The target was the cold shock-like protein CspE.

Target sequence: MSKIKGNVKWFNESKGFGFITPEDGSKDVFVHFSAIQSNGFKTLAEGQSVEFEITEGAKGPSAANVISL

Starting nanobody, numbered sequentially rather than by an antibody scheme: QVQLQESGGGTVQPGGSLKLSCSAAPELASYISLMGWFRQAPGQEREFVAGIYMRSGIAYYADSVKGRFTISRDNAMNAVYLQMNSVKAEDTAVYYCAAYVKFRSSSGSEYVHYWGQGTQVTVSS

Predicted structure:
């Protein structure tokens, strides 16, 4: 799977989901906390740099294997 | 001042159960978005065990404890619990309560981790 870089647009810490803006200019991508590859809390901060893959989710494309940079 | 306080650690036989508790100071409680448990065995790095979103109650676990440990919350007491079932020798560690906190300030959002002092869990053979 090809890795894509982007920045977290926003992440709702109460519900565990948000959106990532890819750096290549493509449309924002949905991210659920379960896609976060973390050795700690599964959460993201606004503006955080990430690397991720895009997969097809139930309601369109979703981020997978999200890694903090 | 004490921000997070753990209790409930002790010695338990393999296959047994133990419940850990952690309460947050009242002044911190309204800012906490996530709480959870980490653990550290001698000679190893601190590792994530379980986390819970405080408003929604959605919980998630490290693979090594999934199906055996359950995290839960008590919003009235600003507390979280770790029910440890079917414990193994590998679960022996100091268990740390942790909180992920978001503050709004004039310069934007601030993100802070708070840590408890730790409580020892020992699984005796």
């Amino acid at each position: 799977m090809s890795k894509i870089k982007g920045n977290v647009k926003w992440f709702n810490e109460s519900k565990g989901f948000g959106f990532i803006t890819p750096e290549d200019g493509s449309k924002d991508v949905f991210v659920h906390f379960s896609a976060i590859q973390s050795n700690g809390f599964k959460t993201l901060a606004e503006g955080q740099s990430v690397e991720f893959e895009i997969t097809e989710g139930a309601k369109g494309p979703s981020a997978a294997n999200v890694i903090s940079l | 001042q004490v921000q997070l306080q753990e209790s409930g650690g002790g010695t338990v036989q393999p296959g047994g159960s133990l419940k850990l508790s952690c309460s947050a100071a009242p002044e911190l409680a309204s800012y906490i978005s996530l709480m959870g448990w980490f653990r550290q065995a001698p000679g190893q790095e601190r590792e994530f065990v379980a986390g819970i979103y405080m408003r929604s109650g959605i919980a998630y676990y490290a693979d090594s404890v999934k199906g055996r440990f359950t995290i839960s919350r008590d919003n009235a007491m600003n507390a979280v619990y770790l029910q440890m079932n079917s414990v193994k020798a590998e679960d022996t560690a100091v268990y740390y309560c942790a909180a992920y906190v978001k503050f709004r300030s004039s310069s934007g959002s601030e993100y802070v981790h708070y840590w408890g002092q730790g409580t020892q869990v020992t699984v005796s053979s």

All structures and binding outcomes below came from computer prediction, not from measurement.

## Round 1: Tyr60

The swap p.Tyr60Asp, in CDR2, was predicted to diminish binding relative to the starting nanobody, which remained the parent. Tyr60 had rested against the target's Phe33 and Lys42 and hydrogen-bonded to the Lys42 backbone. With aspartate, no reliable binding mode emerged. The short, charged side chain probably could neither cover the phenyl ring nor reach that backbone.

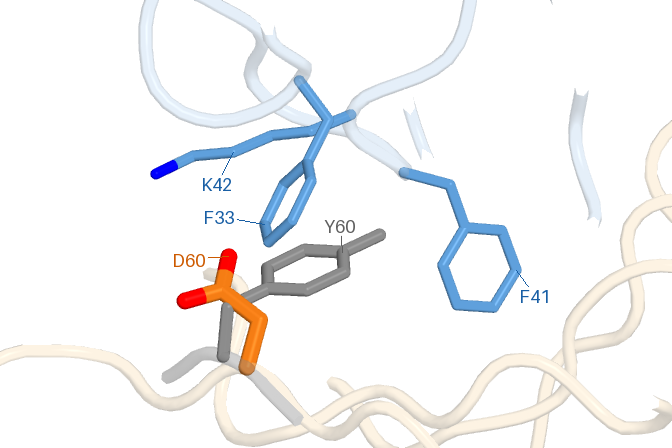
The p.Tyr60Asp swap, old side chain in gray and new in orange, with target Phe33, Phe41 and Lys42 in blue. In every panel, a dashed line is a polar contact in that particular model; the discussion ignores those that don't recur across predictions.

## Round 2: Lys102

In CDR3, p.Lys102Met ranked lower than the parent. The lysine had formed a salt bridge with the target's Glu13, and the variant could not be placed confidently. Methionine is similarly long and flexible but neutral, which suggested that the charge mattered.

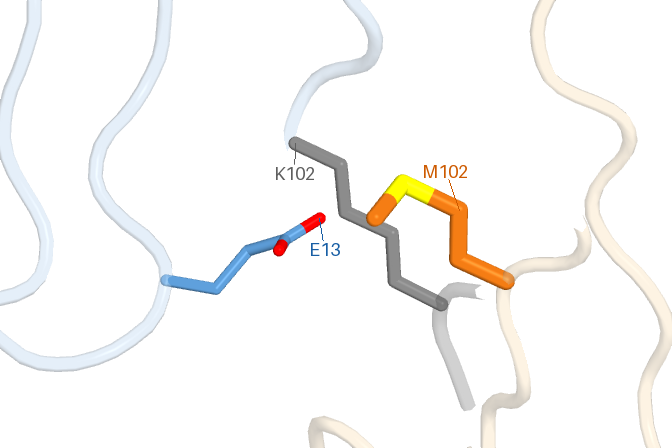
The p.Lys102Met swap beside target Glu13.

## Round 3: Tyr60

Predicted affinity was lower with p.Tyr60Trp, and the modelled complex became uncertain. Tryptophan is still aromatic, but it is bulkier and lacks tyrosine's hydroxyl. An aromatic ring alone was evidently not enough beside the target's Phe33 and Lys42.

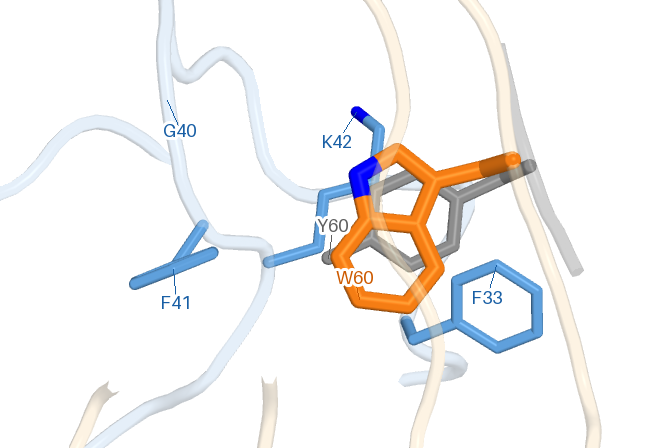
The p.Tyr60Trp swap with target Phe33, Gly40, Phe41 and Lys42.

## Round 4: Arg55

The CDR2 swap p.Arg55His ranked about level with the parent and was not kept. Histidine lay against the target's Ser14 as arginine had, although the binder's Ser56 lost its hydrogen bond to the Ser14 backbone. Neither that bond nor arginine's long reach seemed essential.

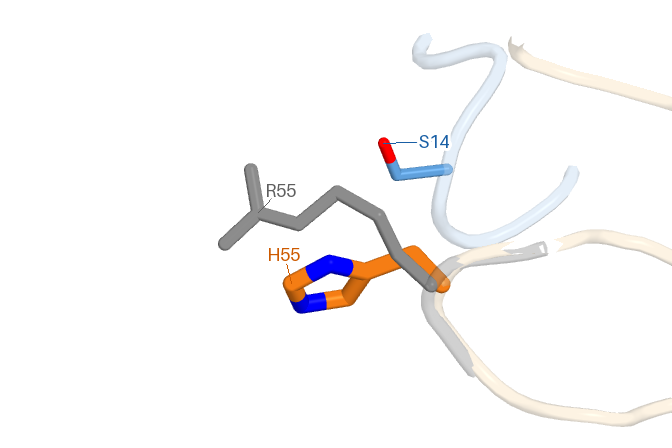
The p.Arg55His swap next to target Ser14.

## Round 5: Tyr53 and Ala98

Together, p.Tyr53Asp/p.Ala98Leu were predicted to diminish binding sharply, leaving no dependable pose. Tyr53 in CDR2 had contacted the target's Glu13, Gly16 and Phe33 and hydrogen-bonded to its Lys42 backbone, while Ala98 in CDR3 had met the target's Phe41. Aspartate removed a ring and put negative charge near Glu13, and leucine may have crowded Phe41. Either swap, or both, could have been responsible.

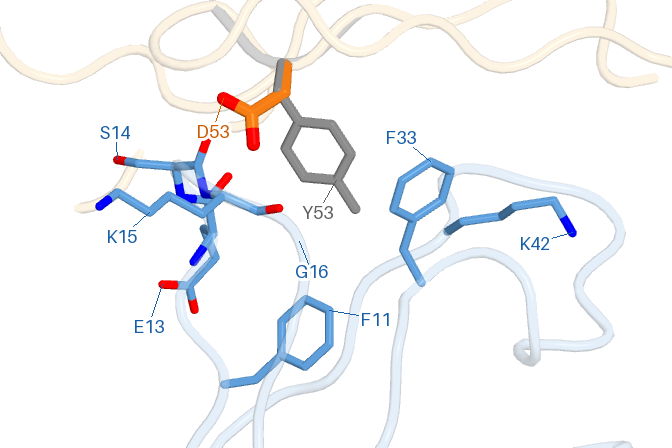
The p.Tyr53Asp swap laid onto the parent's pose, with target residues including Glu13, Gly16, Phe33 and Lys42.

## Round 6: Lys102

With p.Lys102Tyr, the design ranked lower and its position on the target was unresolved. Tyrosine can donate a hydrogen bond, but it cannot reproduce lysine's salt bridge to the target's Glu13. Both neutral replacements thus pointed to a preference for positive charge in this parent.

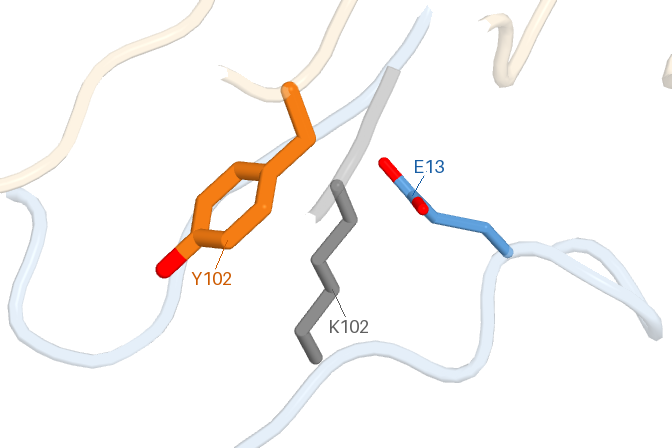
The p.Lys102Tyr swap near target Glu13.

## Round 7: Tyr60

Predicted affinity was essentially unchanged by p.Tyr60Glu, so the parent stayed. The nanobody shifted, and Glu60 only grazed the target's Glu13 and Ser14 instead of covering Phe33 and Lys42. Binder Phe48 moved from target Gly40 to Phe41, and binder Tyr53 and Tyr100 gained hydrogen bonds to target Thr43 and Gln48, respectively. Meanwhile, binder Ser33 left target Glu13, and Tyr53 left target Gly16.

The rearrangement apparently compensated for the missing tyrosine, so an equal ranking did not mean an equivalent side chain. The contacts did not reveal why aspartate had not done likewise.

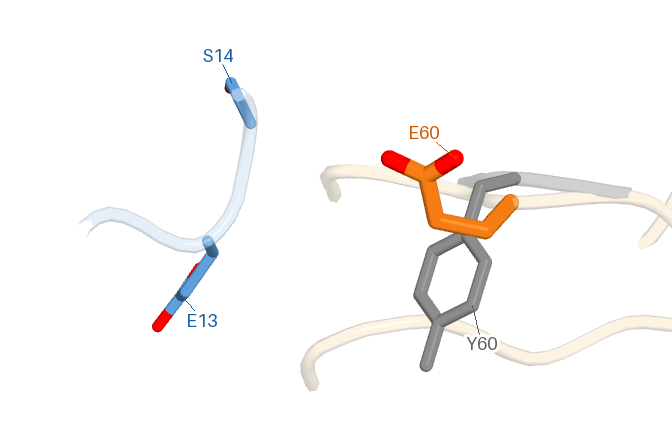
The p.Tyr60Glu swap with target Glu13 and Ser14, the old binder laid onto the new pose.

## Round 8: Leu34

In CDR1, p.Leu34Phe ranked far lower than the parent. Leucine had nestled against the target's Phe41, whereas the variant had no convincing bound arrangement. Two aromatic rings can pair well, but this site probably lacked room for a broad, rigid side chain.

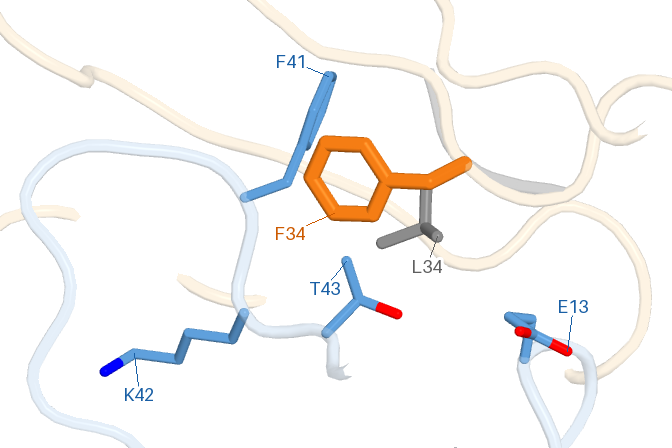
The p.Leu34Phe swap laid onto the parent's pose, with target Glu13, Phe41, Lys42 and Thr43.

## Round 9: Leu34

The swap p.Leu34Gln was predicted to boost binding greatly, and this design became the parent. Glutamine preserved leucine's contact with the target's Phe41 and added a hydrogen bond to the backbone of target Lys42. Its slender, flexible chain could plausibly fit where phenylalanine could not, while its amide reached a polar partner that leucine could not use.

Elsewhere, binder Arg55 gained a hydrogen bond to target Ser14, and binder Lys102 lost its salt bridge to target Glu13. That bridge was therefore not indispensable in every background.

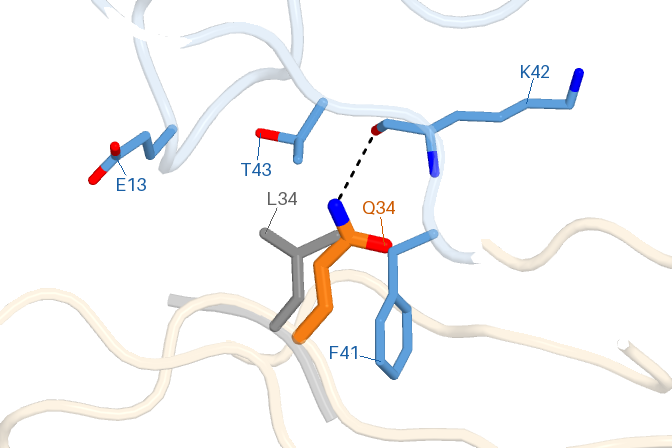
The p.Leu34Gln swap among target Glu13, Phe41, Lys42 and Thr43.

## Round 10: Gly51

Against the new parent, predicted affinity was much lower with p.Gly51Val. This CDR2 glycine had only brushed the target's Phe41, and with valine no trustworthy complex formed in the model. A branched side chain may have filled space needed by Phe41 or by neighboring binder residues. A residue with little contact can still matter by leaving room.

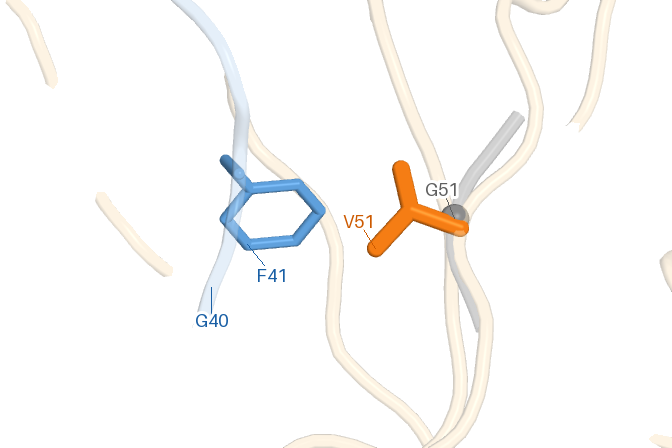
The p.Gly51Val swap with target Gly40 and Phe41.

## Round 11: Ala98

The p.Ala98Pro variant ranked lower. Proline touched the target's Phe41 just as alanine had, so the contacts did not explain the drop. Proline restricts the backbone and lacks an amide hydrogen, which may have disturbed the strand leading into CDR3.

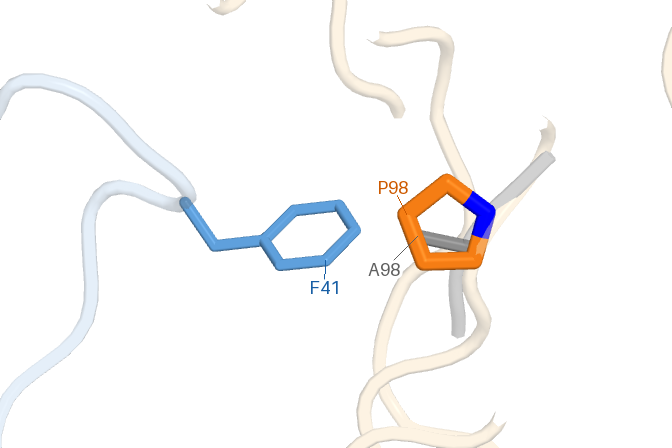
The p.Ala98Pro swap against target Phe41.

## Round 12: Tyr53

Predicted affinity was higher with p.Tyr53Phe, which was carried forward alongside Gln34. The ring still lay against the target's Glu13, Gly16 and Phe33. Removing the hydroxyl ended the hydrogen bond to the target's Lys42 backbone, and binder Arg55 also lost its bond to target Ser14.

The ring therefore seemed to be the useful part. With binder Gln34 also bonding to the Lys42 backbone, the hydroxyl may no longer have repaid the cost of shedding its water.

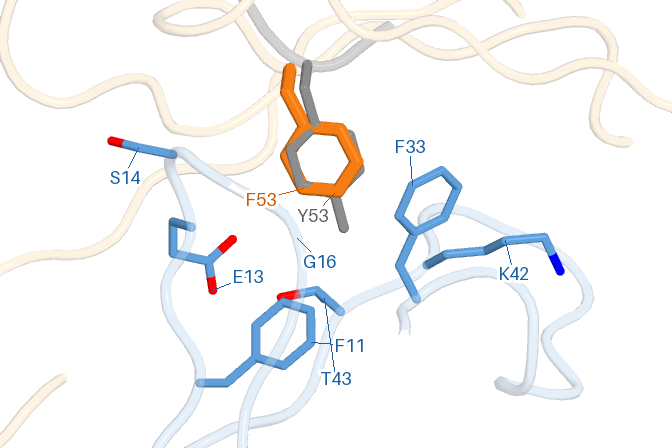
The p.Tyr53Phe swap with target residues including Glu13, Gly16, Phe33 and Lys42.

## Round 13: Ala99

In CDR3, p.Ala99Pro was predicted to diminish binding severely. Both side chains made only marginal contact with the target's Phe41, but binder Ser33 lost a hydrogen bond that it made to target Glu13 in the parent. That loss hardly explained so large a drop. As at position 98, proline may have strained the base of the loop.

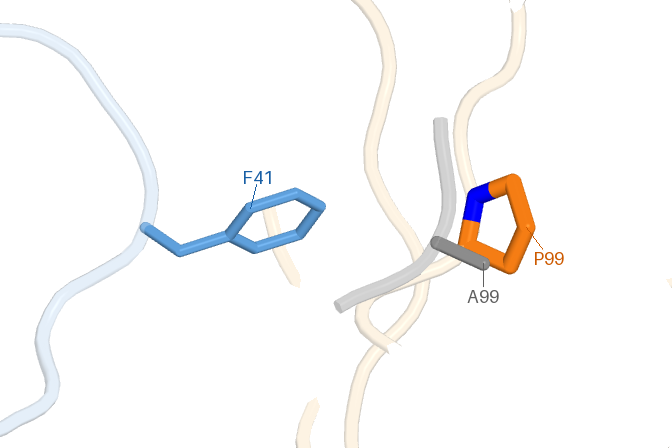
The p.Ala99Pro swap near target Phe41.

## Round 14: Ser109 and Tyr111

The CDR3 pair p.Ser109Pro/p.Tyr111Arg ranked lower than the parent. Position 109 had no consistent target contact before or after. Arg111 retained tyrosine's contact with the target's Ala45 and added a salt bridge to its Glu13, while binder Ser33 lost contact with Glu13. The new bridge did not ensure a gain, but the cost could not be assigned to either the stiffer loop or the lost ring.

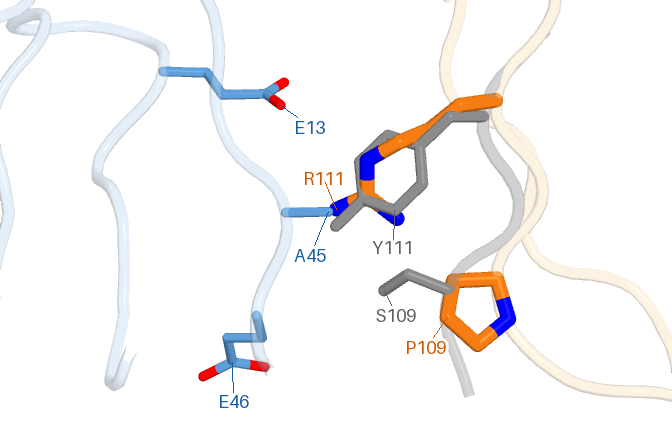
The p.Ser109Pro/p.Tyr111Arg swaps with target Glu13, Ala45 and Glu46.

## Round 15: Arg55 and Ser56

The CDR2 pair p.Arg55Ala/p.Ser56Ile was predicted to boost binding and gave the next parent. Ala55 scarcely reached the target's Ser14, where arginine had rested. Position 56 traded a hydrogen bond to the Ser14 backbone for contact with the target's Lys15, whose hydrocarbon stem suits a nonpolar neighbor such as isoleucine. Binder Lys102 settled against target Glu13 and regained its salt bridge, while binder Ser33 lost its hydrogen bond to that glutamate.

Removing a positive charge near Lys15 may also have helped, but neither swap was tested alone.

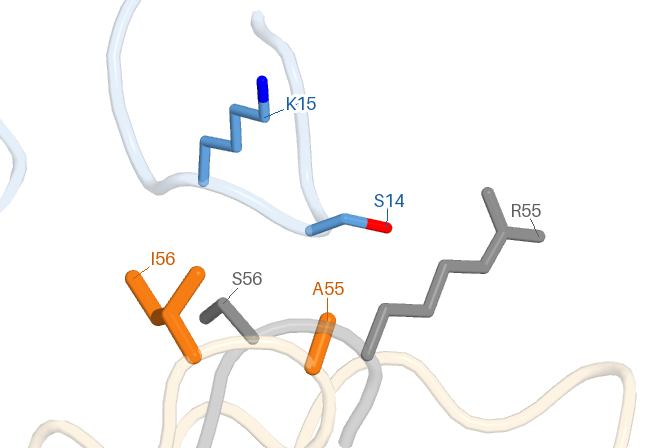
The p.Arg55Ala/p.Ser56Ile swaps beside target Ser14 and Lys15.

## Round 16: Ala29

In CDR1, p.Ala29Val left predicted affinity about the same and was not retained. Neither residue made lasting contact with the target, so the extra bulk probably had nothing there to engage.

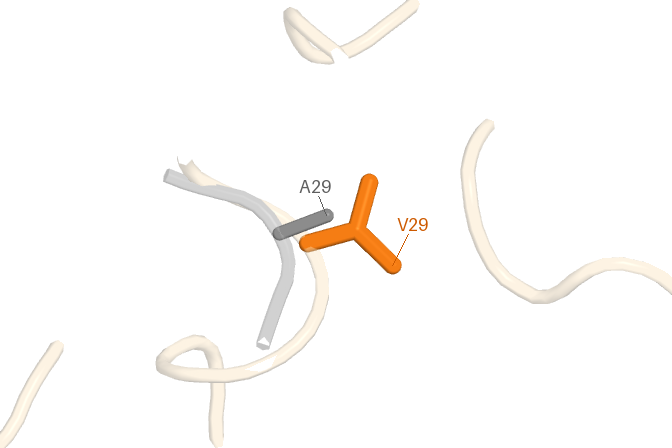
The p.Ala29Val swap, with no target residue close enough to be drawn.

## The resulting nanobody

The best design came from round 15 and carried p.Leu34Gln/p.Tyr53Phe/p.Arg55Ala/p.Ser56Ile. It ranked far higher than the starting nanobody, with a confidently predicted interface.

Final sequence: QVQLQESGGGTVQPGGSLKLSCSAAPELASYISQMGWFRQAPGQEREFVAGIFMAIGIAYYADSVKGRFTISRDNAMNAVYLQMNSVKAEDTAVYYCAAYVKFRSSSGSEYVHYWGQGTQVTVSS

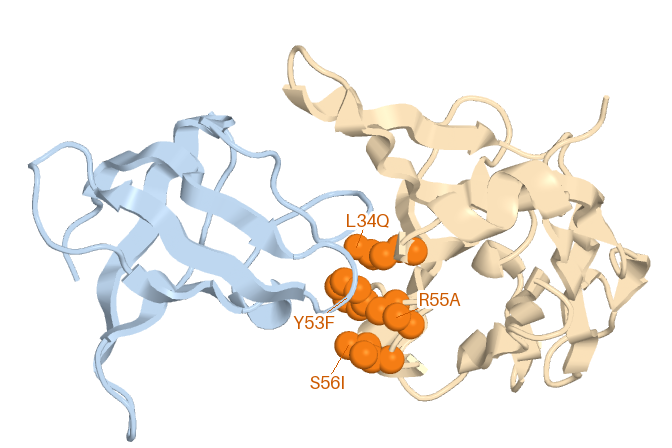
The whole final complex, target in pale blue and binder in pale orange, with side chains that differ from the start as orange spheres.

## What the predictions favored against CspE

The interface centered on the target's Phe41, surrounded by binder Gln34, Phe38, Tyr60, Ala98, Tyr100 and His113, with framework Phe38 and Phe48 covering target Gly40. Here the predictions favored a slim polar side chain at binder position 34, able to touch Phe41 and bond to the target's Lys42 backbone, along with glycine at 51 and alanine at 98 and 99.

Around the target's Phe33, they favored a nonpolar ring at binder position 53, supported by Ile58 and by Tyr60, whose hydroxyl could reach the Lys42 backbone. At the edges, the preferred binder combination was lysine at 102 facing target Glu13, tyrosine at 111 against target Glu13, Ala45 and Glu46, and a small residue at 55 paired with a hydrophobic one at 56 beside target Lys15.

The predictions disfavored extra bulk at binder positions 34 and 51, proline at 98 or 99, aspartate or tryptophan at 60, and neutral replacements at 102. They rewarded fit around the two target phenylalanines more consistently than added hydrogen bonds or salt bridges.